Designing an antibody Fv against a Butyrivibrio HTH domain-containing protein

The target was an HTH domain-containing protein from Butyrivibrio: MMIRSTDKAARLLCINEYLNTGKNINLQSLADDFGVSKRTIQRDMDEIKAFYANEIVREGKYRNVYFDKRTNSYRLD

The starting antibody Fv, numbered sequentially along each chain, was: VH: EVKLLESGGGLVQPGGSLKLSCAASGFLFNLFTMNWVRQAPGKGLEWIGEINSDGTLINYTPSLKDKFIISRDNAKNTLYLQMIKVRSEDTALYYCVRQDFYNYGFESWGQGTLVTVSA VL: QAVVTQESALTTSPGETVTLTCRSSTGAIGDSDYPNWVQEKPDHLFTGLIGGTSNRAPGVPARFSGSLIGDKAALTITGAQTEDEAIYFCALLLEDYDVFGGGTKLTVL

Folding the sequences together gives this model.
């Protein structure tokens, strides 16, 4: 399935869903899936990291997006 | 208050190398893409490159990619620029720049560190 | 590589509206290029004004606005002030790298 590159909102929601379901994701595979550059995906990931950092303050939850070198993938703890 | 402080500039001979540092404070450094930008005397701005928040992606201006190495140490809140085989045209003020992740603005700049390449 | 072109110099007066423009050699500038505006004041004092076409950075006066006009990005200063005398750079965030324009020197007399 190909998602249009101009649909940032849908892209962010998909990436967040992948993180919440424990799917193995990395910059290259996401870039290929969404038809955007790795640079675009990394900016999306930075934005999602900031979302969860703000969630900790507002909701009292302790969840972080991090890069796991062992699996070469981003994960949500 | 966001603070960015570049250091490590100075006089270097052509063919030499130099490593610049940028100490960051007043924000969560590990959430931000960081940039290096330079300004040669009497010239405009030249984007050198960027490194994403966790260091997994580094991009350079194509003509400069073999001249510089960007790295970061998030535990030390420090951004680095390694200069390789410098030439006279590398004489410039070198700036550390924080980029906003919502609107991608080049919002916060350091004061710059001067690199002078002369024989 | 892309070339970003700006007016080299503009002159305005206090209270007037002035518009600075930014053009790309690769074609029309759109929101996906995330046009940026940066102000340089004397002694190399740089401040980001606008990111992503029109989004003012915190603390930037409301007289500064960003937009797209035709194929160009634009910075408009509505009611220019003497303290706005500076050099203004635009930048485009392209797919693989960023590019600054040559800068516009704005004089306010």
């Amino acid at each position: 399935m190909m998602i249009r590159s101009t649909d940032k909102a849908a892209r962010l929601l998909c990436i967040n869903e992948y993180l919440n379901t424990g799917k193995n994701i990395n910059l290259q595979s996401l870039a290929d899936d969404f038809g955007v550059s790795k640079r675009t995906i990394q900016r999306d990931m930075d934005e999602i990291k900031a979302f969860y950092a703000n969630e900790i303050v507002r909701e009292g939850k302790y969840r972080n997006v991090y890069f796991d070198k062992r699996t070469n993938s981003y994960r949500l703890d | 208050e966001v603070k960015l402080l570049e250091s490590g500039g100075g006089l270097v001979q052509p063919g030499g190398s130099l490593k610049l540092s940028c100490a960051a404070s007043g924000f969560l450094f590990n959430l931000f893409t960081m940039n290096w930008v330079r300004q040669a005397p009497g010239k405009g701005l030249e984007w050198i490159g960027e490194i994403n928040s966790d260091g997994t992606l580094i991009n350079y201006t194509p003509s400069l990619k073999d001249k510089f190495i960007i790295s970061r140490d998030n535990a030390k809140n420090t951004l680095y620029l390694q200069m390789i085989k410098v030439r006279s045209e590398d004489t410039a003020l070198y700036y550390c720049v924080r980029q906003d992740f919502y609107n991608y603005g080049f919002e916060s700049w350091g004061q710059g560190t001067l690199v002078t390449v002369s024989a | 590589q892309a070339v970003v072109t700006q007016e080299s110099a503009l002159t305005t007066s206090p209270g007037e509206t002035v518009t600075l423009t930014c053009r790309s050699s690769t074609g029309a500038i759109g929101d996906s290029d995330y046009p940026n505006w940066v102000q340089e004041k004397p002694d190399h004092l740089f401040t980001g004004l606008i990111g992503g076409t029109s989004n003012r950075a915190p603390g930037v006066p409301a007289r500064f606005s960003g937009s797209l006009i035709g194929d160009k990005a634009a910075l408009t200063i509505t009611g220019a002030q003497t303290e706005d005398e500076a050099i203004y750079f635009c930048a485009l965030l392209l797919e693989d790298y960023d590019v600054f324009g040559g800068g516009t020197k704005l004089t306010v007399l």

All structures and effects on binding were computational predictions, not measurements.

1. Heavy-chain Ser53Arg + Asp54Gln + Gln99Tyr came first. Ser53 had hydrogen-bonded to target Asp46 and Lys49, Asp54 had formed a salt bridge with target Lys49 and a hydrogen bond with Tyr74, and Gln99 had grazed target Arg43. In this variant, the predicted interaction was greatly weakened, so the starting design stayed. No reliable binding pose emerged, but losing an acid and adding a positive charge beside target Lys49 may have been costly.

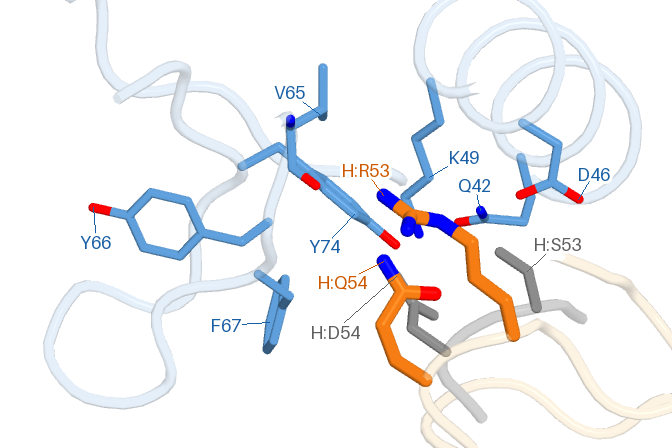
Heavy-chain Ser53Arg + Asp54Gln is overlaid on the earlier pose near target Asp46, Lys49 and Tyr74, with old side chains gray, new ones orange and target residues blue. These views use one predicted model apiece and draw its polar contacts as dashes; the text counts only contacts that most of the models share.

2. Heavy-chain Tyr102Trp + Tyr104Trp was combined with light-chain Leu94Trp. Tyr102 had rested against target Glu47, Tyr104 had hydrogen-bonded to target Lys8 and touched Arg43, and the Leu94 backbone had bonded to target Arg39. There was reason to expect much weaker binding, and the variant was discarded. Its placement was uncertain, perhaps because the bulky tryptophans crowded the interface.

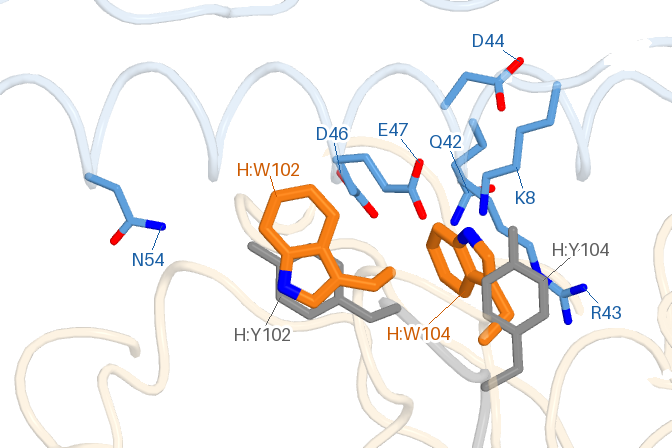
Heavy-chain Tyr102Trp + Tyr104Trp is shown with target Lys8, Arg43 and Glu47.

3. Heavy-chain Thr56Leu + light-chain Glu95Gln changed a threonine that had touched target Phe67 and hydrogen-bonded to Tyr74, and a glutamate lying against target Ser37. Against the best design so far, the pair likely tied on predicted binding and was not adopted. Leu56 kept the Phe67 contact without the hydrogen bond, Gln95 still met Ser37, and light-chain Asp98 gained a salt bridge to target Arg43. Neither the old hydroxyl nor the old charge seemed essential.

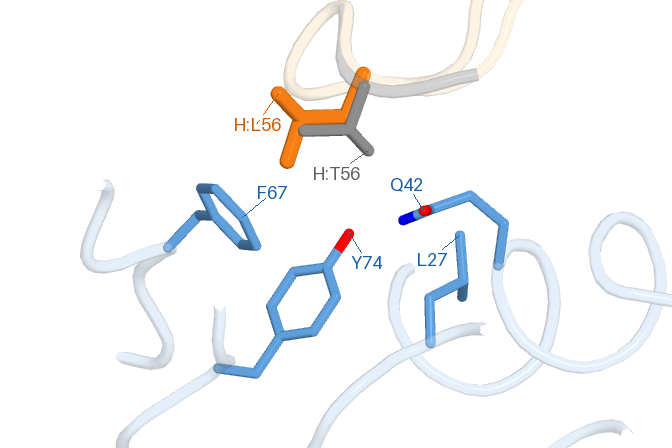
Heavy-chain Thr56Leu is shown with target Phe67 and Tyr74.

4. Heavy-chain Asp54Asn + Leu57Lys replaced the acid paired with target Lys49 and a leucine nestled against target Lys38, Arg39 and Gln42. This variant was one to drop, predicted to bind far worse. The complex could not be modelled with confidence. Neutralizing the acid while placing lysine beside basic target residues plausibly spoiled the charge match.

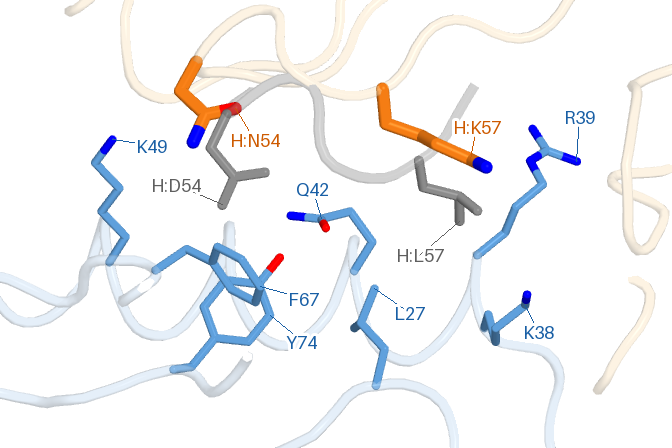
Heavy-chain Asp54Asn + Leu57Lys is shown with target Lys38, Arg39 and Lys49.

5. Heavy-chain Tyr102Thr + light-chain Leu94Phe shrank the residue touching target Glu47 and enlarged the one whose backbone bonded to target Arg39. The modelled interaction was weakened, and neither substitution was kept. No dependable pose showed why, though either the lost ring or the added bulk could have hurt the fit.

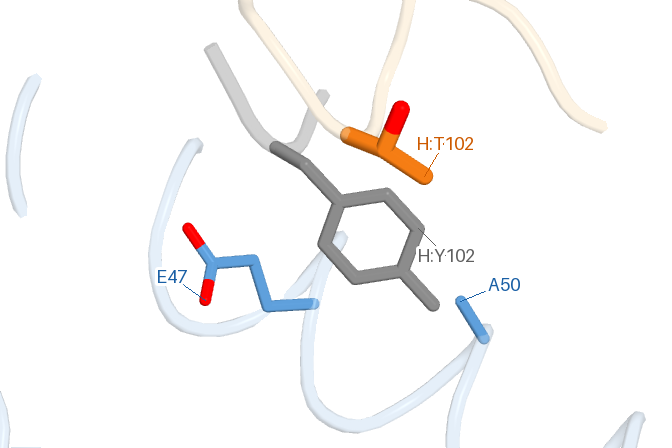
Heavy-chain Tyr102Thr is shown with target Glu47 and Ala50.

6. Heavy-chain Glu50Phe + Tyr102Asp came with light-chain Tyr97Leu. Glu50 had formed a salt bridge with target Arg39, Tyr97 had brushed that arginine, and Tyr102 had contacted target Glu47. Weaker binding was expected, so the starting design remained. The new contacts were unresolved, but the likely liabilities were removing an acid from Arg39 and introducing one beside Glu47.

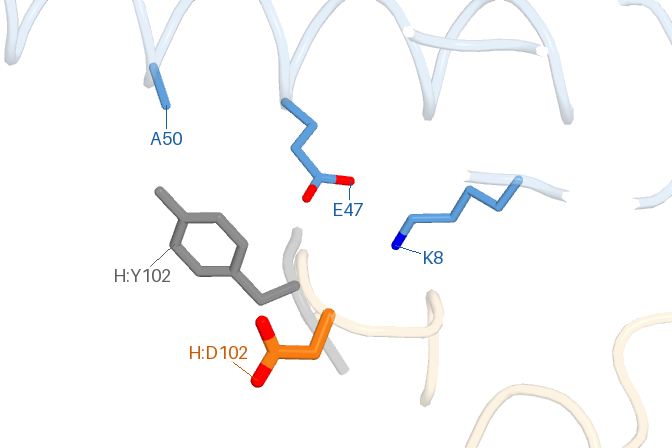
Heavy-chain Tyr102Asp is shown with target Lys8, Glu47 and Ala50.

7. Heavy-chain Asp54Gly + Leu57Arg + Asn59Pro altered the partner of target Lys49, the leucine against target Lys38, Arg39 and Gln42, and an asparagine just reaching Arg39. Against the best design so far, it likely lost on predicted binding and was set aside. No convincing pose was found. The charge shift resembled variant 4, and glycine and proline may also have reshaped the loop.

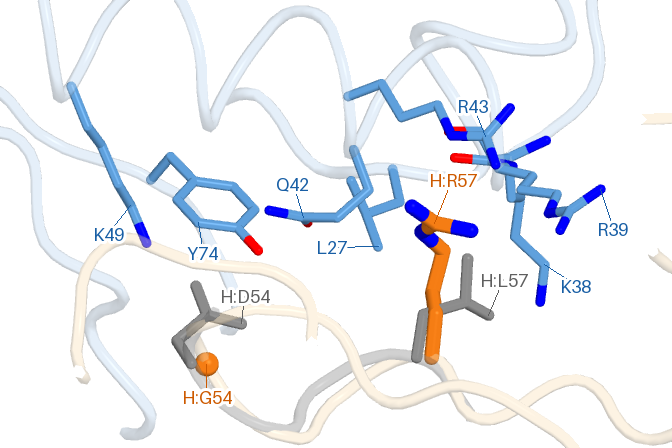
Heavy-chain Asp54Gly + Leu57Arg is overlaid on the earlier pose near target Lys38, Arg39 and Lys49.

8. Heavy-chain Ser53Gly + light-chain Tyr97His replaced the serine bonded to target Asp46 and Lys49 and the tyrosine skimming target Arg39. The prediction was no real gain or loss, and the pair was not carried forward. Gly53 made no lasting contact, while the His97 backbone hydrogen-bonded to Arg39. Heavy-chain Tyr104 switched its hydrogen bond from target Lys8 to Glu47, which heavy-chain Tyr102 no longer touched. The serine's bonds appeared dispensable.

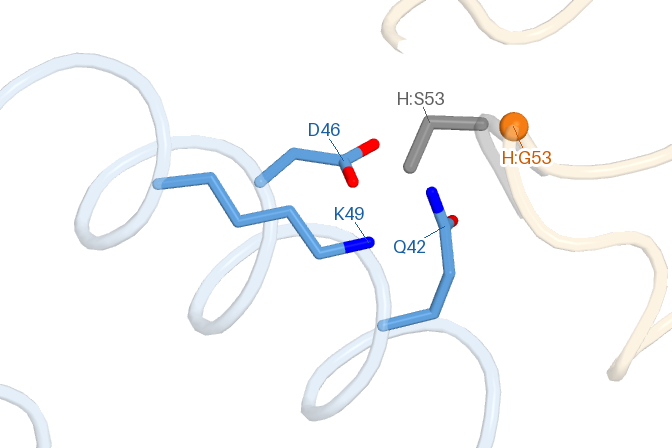
Heavy-chain Ser53Gly is shown with target Asp46 and Lys49.

9. Heavy-chain Phe101Pro + light-chain Leu94Gly changed a ring resting on target Ala50 and the leucine whose backbone held target Arg39. The predicted interaction was strengthened, making this the best design so far. Pro101 touched target Asp46 as well as Ala50, and Gly94 kept the backbone bond. Heavy-chain Tyr102 now lay against target Ala50 and hydrogen-bonded to the backbones of Ala50 and Phe51. Proline may have positioned the loop for these bonds, although its effect was not separated from that of glycine.

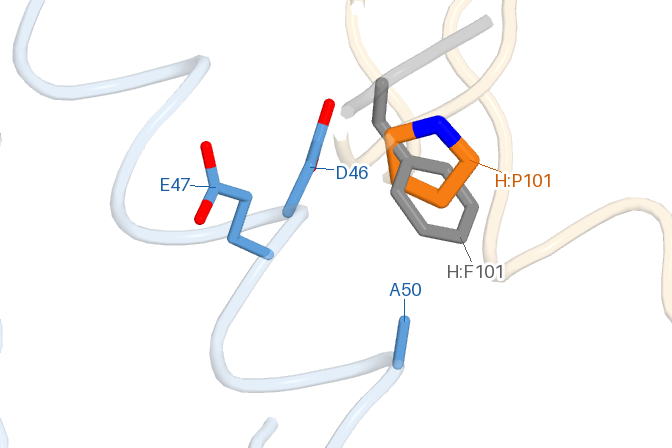
Heavy-chain Phe101Pro is shown with target Asp46, Glu47 and Ala50.

10. Heavy-chain Asp54Glu + Glu107Asp lengthened the acid contacting target Lys49, Phe67 and Tyr74, and shortened one with no stable target contact. There was reason to expect neither stronger nor weaker binding, so variant 9 stayed. Glu54 kept the salt bridge, touched target Tyr66 and Phe67, and bonded to the Phe67 backbone instead of Tyr74. Asp107 remained uninvolved, and heavy-chain Ser53 lost its bond to target Lys49. Charge seemed to matter more than length at heavy-chain position 54.

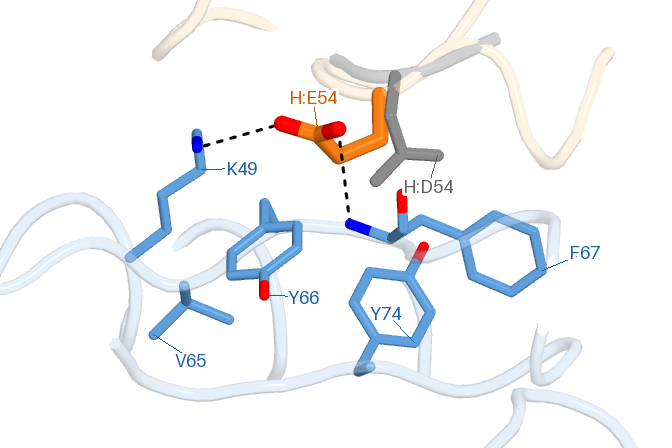
Heavy-chain Asp54Glu is shown with target Lys49, Tyr66 and Phe67.

11. Heavy-chain Thr33Lys + light-chain Asp31Glu replaced a threonine hydrogen-bonded to target Asp46 and an aspartate with no regular target partner. The pair likely beat the best design so far on predicted binding and took its place. Lys33 formed a salt bridge with Asp46, while Glu31 stayed unengaged. Heavy-chain Ser53, Thr56 and Leu57 gained packing against target Lys49, Lys69 and Phe67, respectively, although Ser53 lost its hydrogen bonds and heavy-chain Asn52 left target Gln42. The new charge pair was the likeliest cause, but was not tested alone.

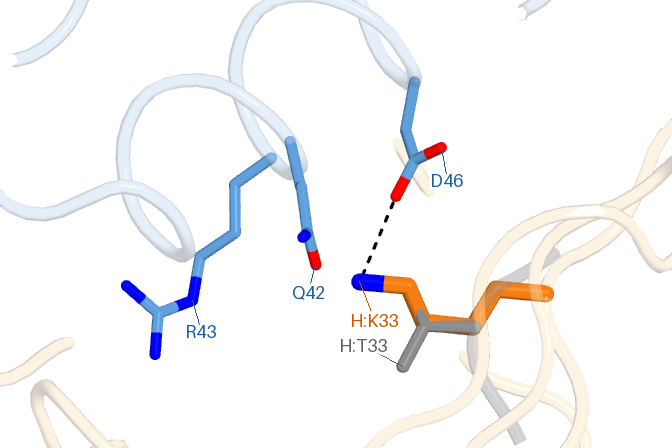
Heavy-chain Thr33Lys is shown with target Gln42, Arg43 and Asp46.

12. Heavy-chain Asn59Ser + light-chain Gly94Ser came next. By now Asn59 touched target Arg39 and hydrogen-bonded to Gln42, and the Gly94 backbone bonded to target Arg39 and Arg43. The variant was dropped, with far worse binding predicted. It could not be placed reliably. Ser59 may have been too short to reach Gln42, or Ser94 may have disfavored a backbone shape open to glycine.

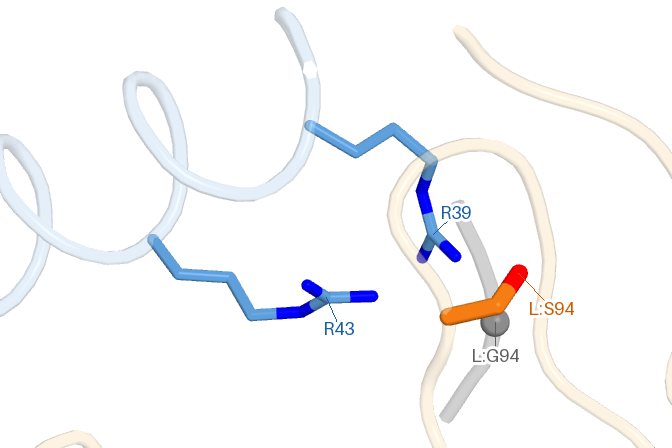
Light-chain Gly94Ser is overlaid on the earlier pose near target Arg39 and Arg43.

13. Heavy-chain Leu31Gln + Thr56Asn was joined by light-chain Gly30Thr. Leu31 had leaned on target Ala53 and Thr56 on target Phe67 and Lys69, while Gly30 had no persistent contact. The computed interaction was weakened, so variant 11 stayed. Neither Gln31 nor Thr30 engaged the target, while Asn56 touched Phe67 and bonded to target Tyr74. Heavy-chain Asp54 regained a lapsed salt bridge to target Lys49, but heavy-chain Leu57 and Tyr102 lost packing against target Tyr74 and Glu47, and heavy-chain Tyr104 lost its bond to target Lys8. Giving up the hydrophobic Ala53 contact may have contributed.

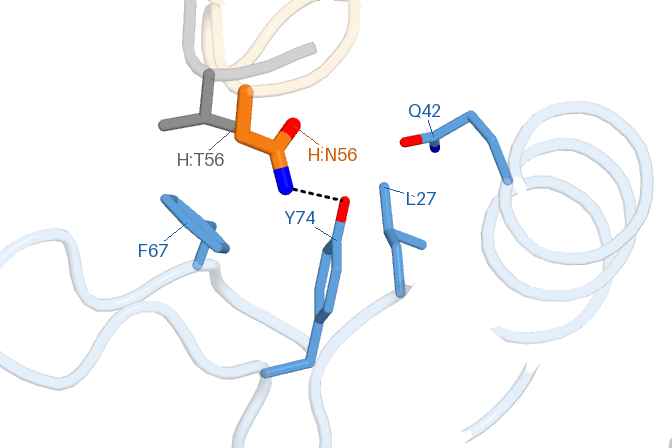
Heavy-chain Thr56Asn is shown near target Phe67 and Tyr74, with the old binder overlaid on the new pose.

14. Heavy-chain Leu31Gly + light-chain Gly94Asp changed the leucine on target Ala53 and the glycine bonded to target Arg39 and Arg43. There was reason to expect much weaker binding, and both were rejected. Gly31 lost Ala53, and Asp94 kept only the backbone bond to Arg39, forming no salt bridge. Light-chain Tyr34 left Arg43 and took over the bond to target Lys8 from heavy-chain Tyr104, which now touched target Glu47. Lost packing and a disturbed light-chain loop were both plausible causes.

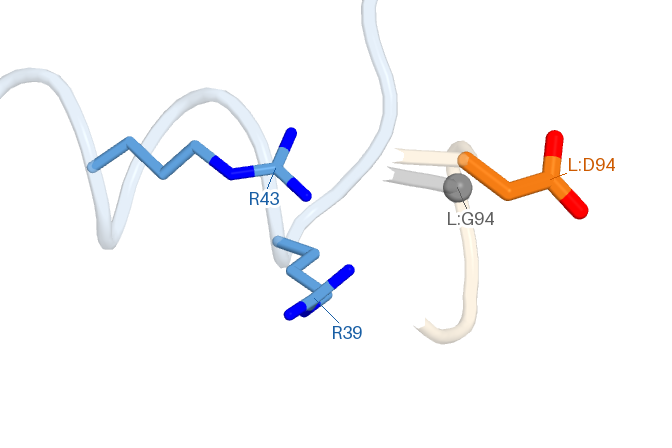
Light-chain Gly94Asp is shown with target Arg39 and Arg43.

15. Heavy-chain Thr56Asn was paired with light-chain Asp33His + Glu95Ala. Thr56 had contacted target Phe67 and Lys69, Glu95 had met target Ser37, and Asp33 had no consistent partner. Against the best design so far, this variant likely won on predicted binding and was kept. Asn56 hydrogen-bonded to the Phe67 backbone, His33 stayed unengaged, and Ala95 only brushed target Ser37 and Arg39. Heavy-chain Asp54 recovered its salt bridge to target Lys49, and heavy-chain Leu57 left target Tyr74. Asn56 and that bridge had also appeared in variant 13, so the contacts did not settle the cause of the gain.

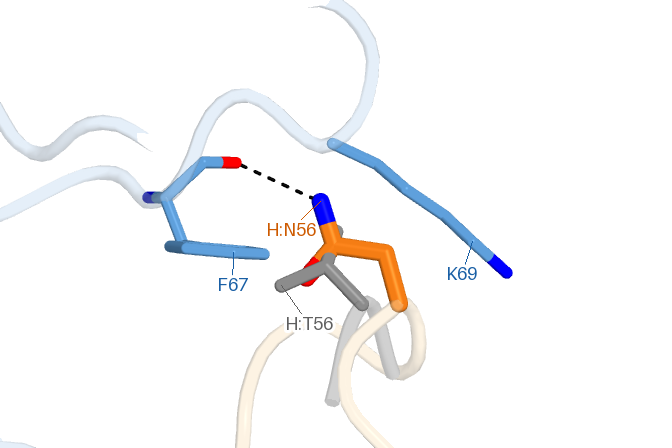
Heavy-chain Thr56Asn is shown with target Phe67 and Lys69.

Variant 15 was the overall best, carrying heavy-chain Thr33Lys + Thr56Asn + Phe101Pro and light-chain Asp31Glu + Asp33His + Leu94Gly + Glu95Ala. It was predicted to bind far better than the start, with moderate confidence in its interface.

Its sequence was: VH: EVKLLESGGGLVQPGGSLKLSCAASGFLFNLFKMNWVRQAPGKGLEWIGEINSDGNLINYTPSLKDKFIISRDNAKNTLYLQMIKVRSEDTALYYCVRQDPYNYGFESWGQGTLVTVSA VL: QAVVTQESALTTSPGETVTLTCRSSTGAIGESHYPNWVQEKPDHLFTGLIGGTSNRAPGVPARFSGSLIGDKAALTITGAQTEDEAIYFCALLGADYDVFGGGTKLTVL

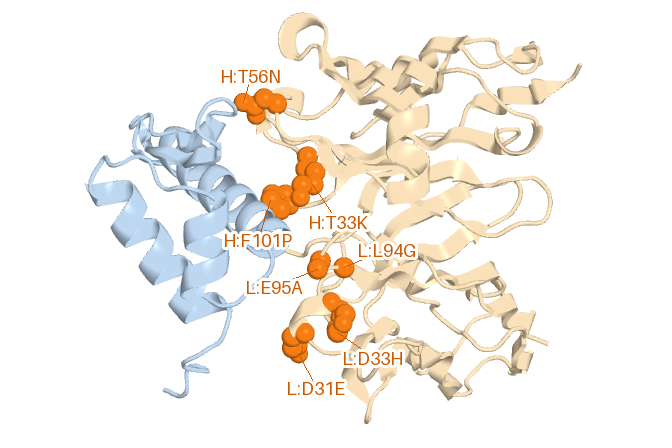
The final complex shows the target in pale blue and the binder in pale orange, with side chains that differ from the start as orange spheres.

For this target, the predictions favored matched charges: heavy-chain Glu50 and light-chain Asp98 at target Arg39, heavy-chain Lys33 at target Asp46, and an acid at heavy-chain 54 for target Lys49. They favored nonpolar packing from heavy-chain Leu31 on target Ala53, heavy-chain Leu57 on target Gln42 and Phe67, heavy-chain Pro101 on target Asp46 and Ala50, and light-chain Leu93 on target Arg43. Heavy-chain Asn59, Tyr102 and Tyr104 combined packing with hydrogen bonds, and glycine fared best at light-chain 94, where the backbone made the contact.

Because substitutions always came in groups, the cautions remained inferences. The predictions argued against removing the acids at heavy-chain 50 and 54, placing a positive charge at heavy-chain 57, replacing heavy-chain Leu31, Asn59, Tyr102 or Tyr104, and adding a side chain to light-chain Gly94.